A lysine in one helix of the target, a lysozyme from Pseudomonadota, stands out at this binding site: the starting nanobody (VHH) surrounds it with acidic side chains. Beside it lies a hydrophobic patch, and further along are a glutamate and a loop bearing an aspartate and a leucine. All structures and effects on binding described here are computational predictions, with no experimental measurements behind them.

Target sequence: MKISDVGLDHLIKLEGGIQLTRYNDLGKNSGHCTIGVGHLIHKGVCNGIVPSEKPFLKGITVKRAKELLRKDILIAESTIKGSVTSTLNQNQYDALVSFVFNIGGPQFRNSTLLKYLNSKQSNKASDEFLKWNKMTIGGRKIEVKGLTNRRIAEKHLFDMEVK

Starting nanobody: QVQLVESGGGLVQAGGSLRLSCAASGAISNILLMTWFRQAPGKEREFVAAVDVEDGRTTYLPSVKGRFTISRDNAKNTVYLQMSSLKPEDTAVYYCGGLRFRFGPGGRSEYYWGQGTQVTVSS

Residues are numbered sequentially along each chain, not by an antibody scheme. The lysine is the target's K145, met by the binder's D52, E54 and D55 in CDR2. The target's hydrophobic patch comprises M135, I137, I142, V144 and L147, and is covered by CDR1, CDR3 and the framework residues F37 and F47. CDR3 also reaches the target's E15, D25 and L26. Each round makes one change to the current lead, the best design so far, and is judged against it.

## Round 1: F103D

F103D replaces a CDR3 phenylalanine that only grazes the target's E15, N102, L147 and R150. Predicted affinity stays about level, and the starting design remains the current lead.

The aspartate rests against the target's G38 but brings its negative charge close to E15. Elsewhere, the binder's F47 picks up the target's I137. The ring may contribute little to begin with, or the new contacts may offset the repulsion.

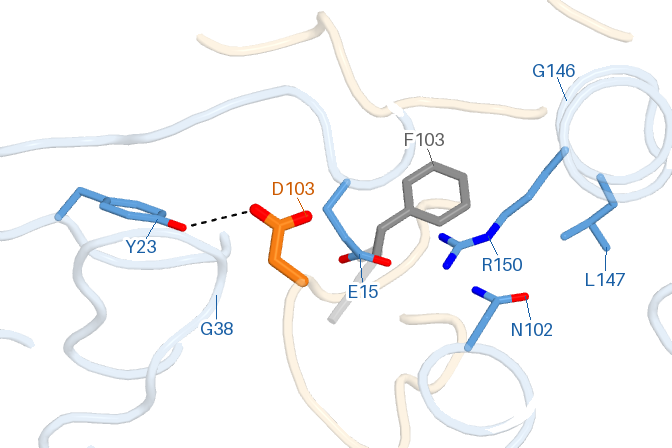
F103D near the target's E15, G38, N102, L147 and R150, with the old side chain in gray, the new one in orange and target residues in blue. Each close-up shows one of several predicted models, with close polar atoms joined by dashes; the text goes by what most predictions agree on, which may be fewer bonds.

## Round 2: E110H

The binder's E110, in CDR3, lies against the target's L26. With E110H, predicted affinity rises, and this design becomes the current lead.

Histidine keeps the L26 contact, while the binder's R100 stops leaning on that leucine. The binder's F47, T59 and F101 gain contacts with the target's I137, I142 and N102, respectively. A compact, mostly uncharged ring plausibly suits a spot beside a leucine and the acidic D25 better than a carboxylate does.

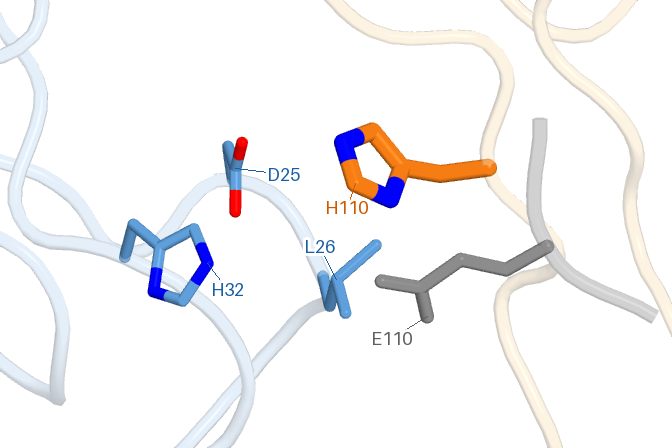
E110H beside the target's D25, L26 and H32.

## Round 3: E54L

E54L puts a leucine in CDR2 where a glutamate sits against the target's K145. There is no real shift in predicted affinity, so E54 stays.

Leucine touches the same lysine. A lysine has a long hydrocarbon stem as well as a charged tip, so nonpolar contact may serve as well here, especially with the binder's D52 and D55 still supplying negative charge.

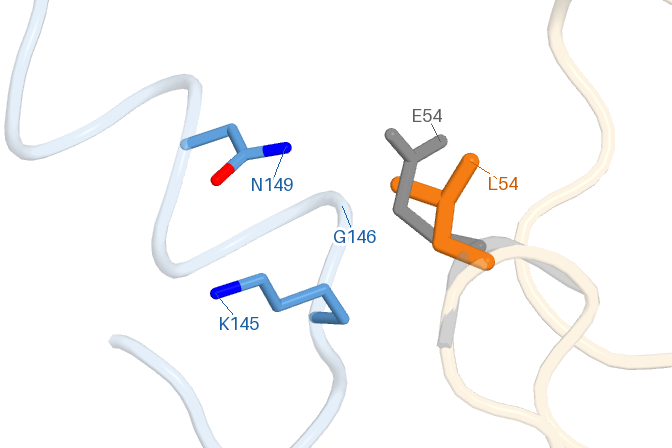
E54L with the target's K145, G146 and N149.

## Round 4: G106R

G106 in CDR3 makes only glancing contact with the target's L40, and G106R gives it a long, charged side chain. Predicted affinity holds steady, and the change is not kept.

The arginine finds no lasting partner on the target. The binder's P105 gains a contact with the target's I75, while the binder's R102 loses one with E15. The new side chain probably sits in solvent, where it adds little.

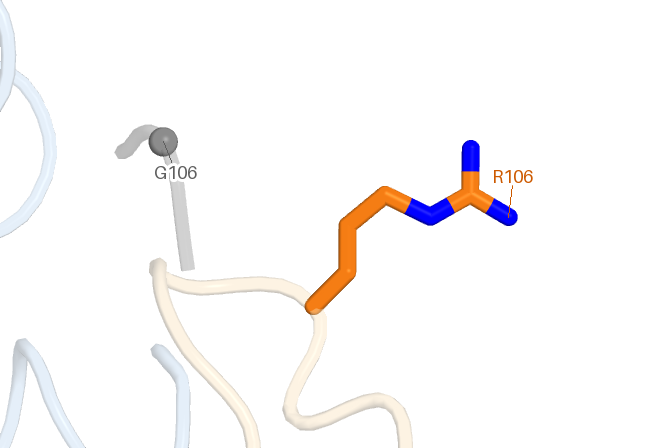
G106R, with the old binder laid onto the new pose and no target residue close enough to be drawn.

## Round 5: R57N

In the current lead, R57 of CDR2 hydrogen-bonds to the backbone of the target's E143. R57N leaves predicted affinity essentially where it was, and the arginine is retained.

The shorter asparagine has no consistent contact with the target, and the binder's R102 again loses touch with E15. The hydrogen bond appears dispensable, perhaps because water can satisfy the same groups.

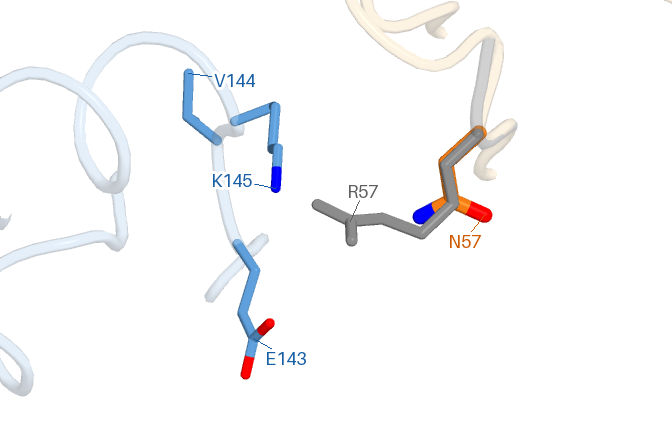
R57N near the target's E143, V144 and K145.

## Round 6: L99P

L99P alters a CDR3 leucine that rests on the target's M135 and I137. The two designs are about equal in predicted affinity, so the current lead stands.

Proline reaches both of the same residues. The binder's Q1 gains a contact with the target's Y23, and the binder's F101 loses the target's N102. A smaller nonpolar side chain seems enough to cover this part of the patch.

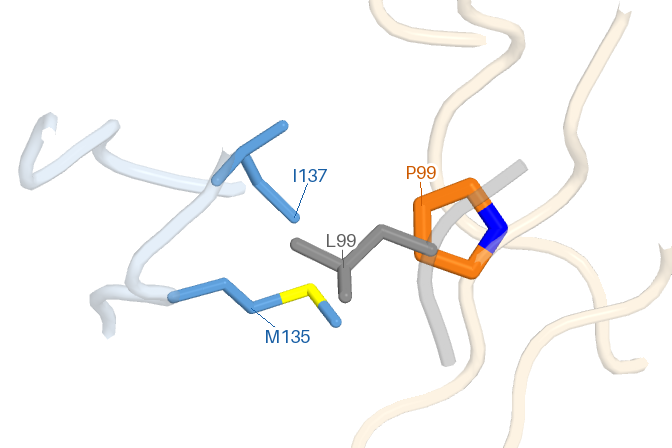
L99P against the target's M135 and I137.

## Round 7: F103P

The binder's F103 now lies against the target's N102. F103P brings a large rise in predicted affinity and is carried forward.

The proline itself only brushes the target's E15 and G38, but the binder settles into a different position. Its E54 gains a hydrogen bond to the target's N149, its R100 returns to L26, and its R102 forms a salt bridge with D25. In exchange, the binder's L32 leaves the target's L147, and the binder's F101 leaves N102 and M135. Proline restricts the backbone, so the likely benefit is a CDR3 shape that places other residues well. That would also explain why aspartate, which likewise removes the aromatic ring, brings no gain.

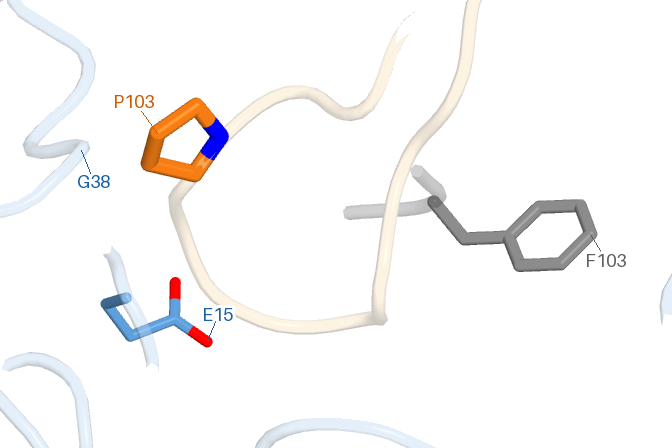
F103P near the target's E15 and G38, with the old binder laid onto the new pose.

## Round 8: H110Y

H110Y enlarges the CDR3 ring that sits on the target's L26. Predicted affinity falls, and histidine stays.

Tyrosine touches both D25 and L26 of the target and hydrogen-bonds to D25, but the binder's R100 loses its contact with L26. The larger ring may crowd that arginine. This is at best a partial explanation, since the same contact disappears in round 2, where predicted affinity rises. A side chain with more contacts does not necessarily make a better design.

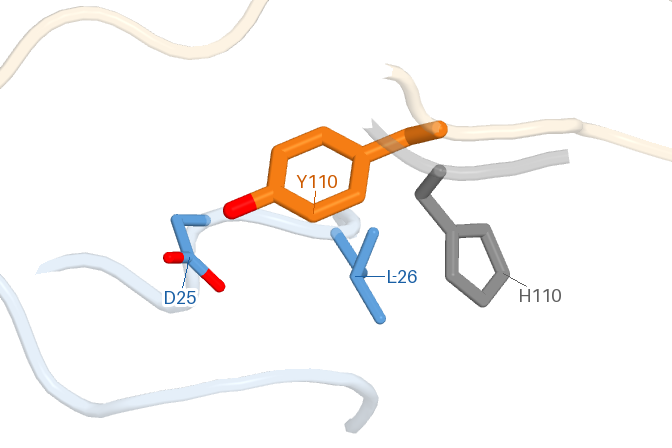
H110Y beside the target's D25 and L26.

## Round 9: Y111M

Y111 in CDR3 leans on the target's I137. After Y111M, predicted affinity rises, making this the current lead.

Methionine makes only light contact with I137, while the neighboring Y112 of the binder gains a contact with the target's L26. A slimmer, more flexible side chain may let the end of CDR3 settle better, though the contacts alone do not establish the reason.

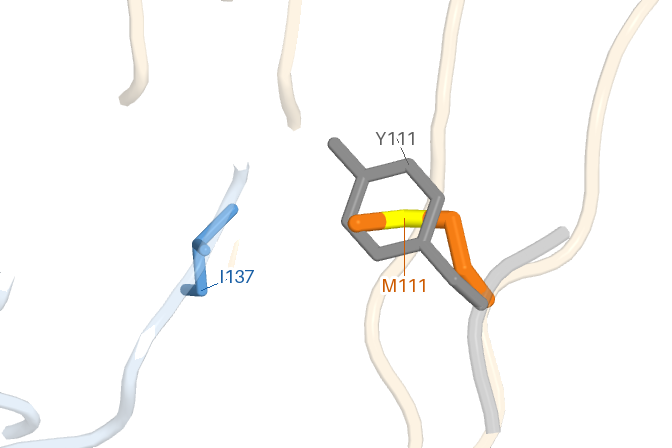
Y111M near the target's I137.

## Round 10: L33N

L33N swaps in a polar amide for the CDR1 leucine that spans the target's I137 and V144. The result is a fall in predicted affinity, and the change is dropped.

Asparagine keeps I137 but no longer reaches V144. The binder's R100 gains a hydrogen bond to the backbone of the target's D25, which evidently does not compensate. Burying an amide against hydrophobic side chains probably costs it hydrogen bonds to water without replacing them.

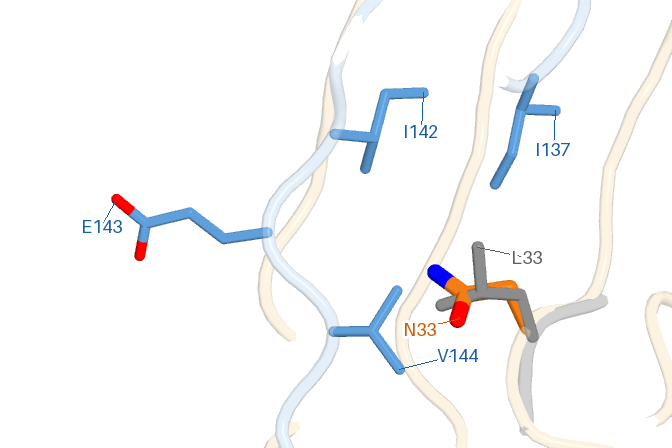
L33N among the target's I137, I142, E143 and V144.

## Round 11: L33K

L33K places a lysine at the same CDR1 position, where leucine contacts the target's I137 and V144. Predicted affinity falls sharply, so L33 remains.

The modelled complex is too uncertain for its contacts to be read. A charge is generally even harder to bury than an amide, and the two results together suggest that this position needs a nonpolar side chain.

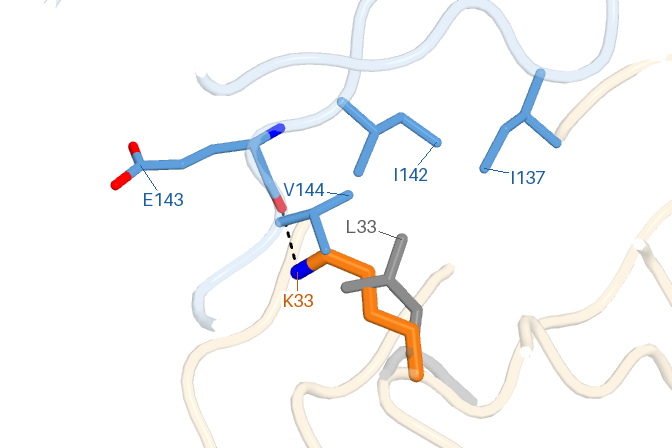
L33K with the target's I137, I142, E143 and V144.

## Round 12: L32E

One residue earlier in CDR1, L32 touches the target's V144. L32E produces a rise in predicted affinity and joins the current lead.

Glutamate keeps the V144 contact and forms no salt bridge. The binder's F101 now nestles against the target's M135, V144 and L147, while the binder's L33 and L99 lose I137. Position 32 may lie nearer the rim of the patch than position 33, letting the carboxylate stay in water. The gain plausibly comes from the better seating of the phenylalanine.

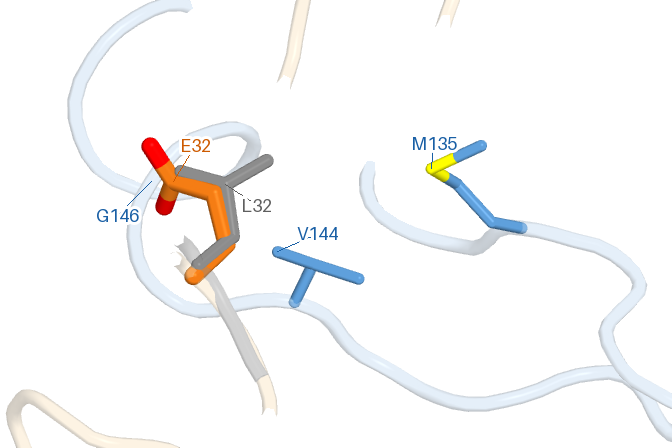
L32E near the target's M135, V144 and G146.

## Round 13: T59V

T59V exchanges a hydroxyl for a methyl group on a CDR2 residue that contacts the target's I142. Predicted affinity is effectively unchanged, and T59 is kept.

Valine has nearly the same shape and makes the same contact, which suggests that the hydroxyl matters little here.

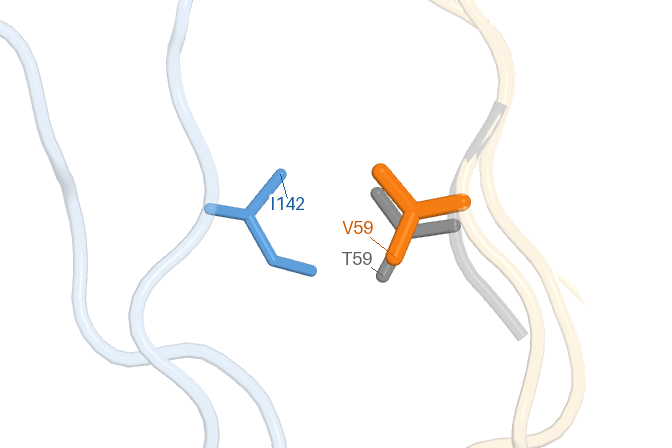
T59V against the target's I142.

## Round 14: R100K

The binder's R100, in CDR3, hydrogen-bonds to the backbone of the target's D25 and lies along L26. R100K neither raises nor lowers predicted affinity appreciably, so the current lead is unaltered.

Lysine preserves the hydrogen bond but gives up the L26 contact. Either basic residue appears adequate beside this loop.

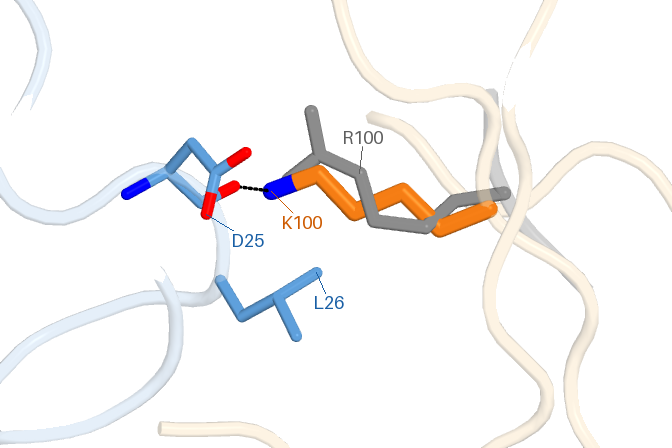
R100K beside the target's D25 and L26.

## Round 15: D55E

D55E lengthens an acidic CDR2 side chain that touches the target's K145. Predicted affinity comes out much the same, and the change is set aside.

Glutamate keeps both the contact and the charge. The lysine is flexible and can probably accommodate either length.

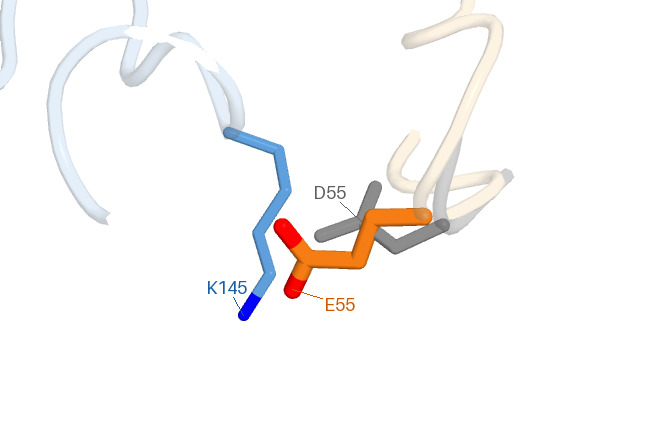
D55E next to the target's K145.

## Round 16: P103Q

P103Q replaces the CDR3 proline, which now rests against the target's G38. A large fall in predicted affinity follows, and proline stays.

Glutamine makes no stable contact, and the binder moves on the target. Its R102 loses the salt bridge with the target's D25 and the contact with L26, and its G104 loses a backbone hydrogen bond to E15. New contacts from the binder's L99 to I137, R102 to E15 and Y112 to the D25 backbone do not make up for this. The result supports the inference that proline holds the loop in a shape that phenylalanine, aspartate and glutamine do not.

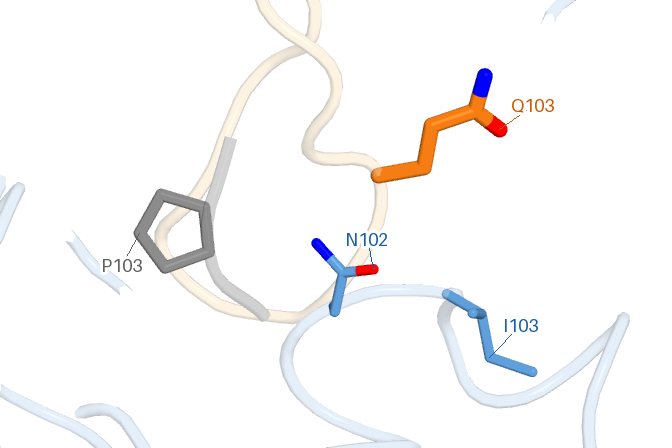
P103Q near the target's N102 and I103, with the old binder laid onto the new pose.

## The final design

The best design overall is the one from round 12, carrying L32E, F103P, E110H and Y111M. Its predicted affinity is far above that of the starting nanobody, and its interface is modelled with confidence.

Final sequence: QVQLVESGGGLVQAGGSLRLSCAASGAISNIELMTWFRQAPGKEREFVAAVDVEDGRTTYLPSVKGRFTISRDNAKNTVYLQMSSLKPEDTAVYYCGGLRFRPGPGGRSHMYWGQGTQVTVSS

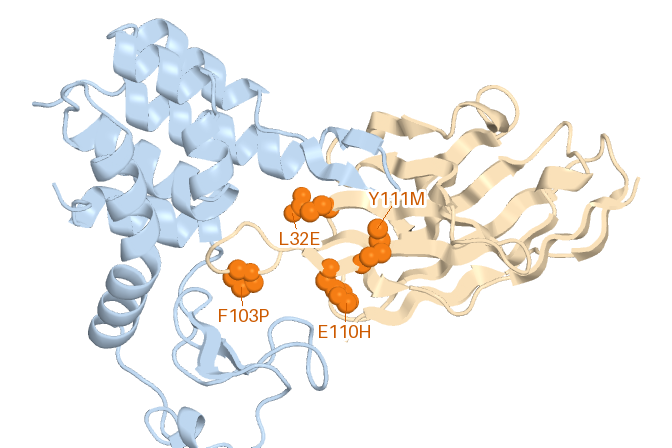
The final complex, with the target in pale blue, the binder in pale orange and the side chains that differ from the start as orange spheres.

## What this target wants

The predictions favor nonpolar cover for the target's M135, I137, I142, V144 and L147. The binder supplies it through L33, F37, F47, L99 and F101, although F37, F47 and F101 are never varied. Position 33 favors leucine over a polar or charged residue. Position 32 does better with glutamate than leucine, and position 111 with methionine than tyrosine.

They also favor proline at binder position 103, which appears to shape CDR3. In that arrangement, the binder's R102 pairs with the target's D25, and the backbone of G104, G106 and G107 hydrogen-bonds to the target's E15, F101 and N102, respectively. Next to the target's L26, histidine is preferred at position 110, and either arginine or lysine serves at 100.

The CDR2 contacts with the target's K145, E143 and I142 look more forgiving, since single changes at binder positions 54, 55, 57 and 59 have little predicted effect. The changes to avoid, by these predictions, are asparagine or lysine at 33, tyrosine at 110, and loss of the proline at 103.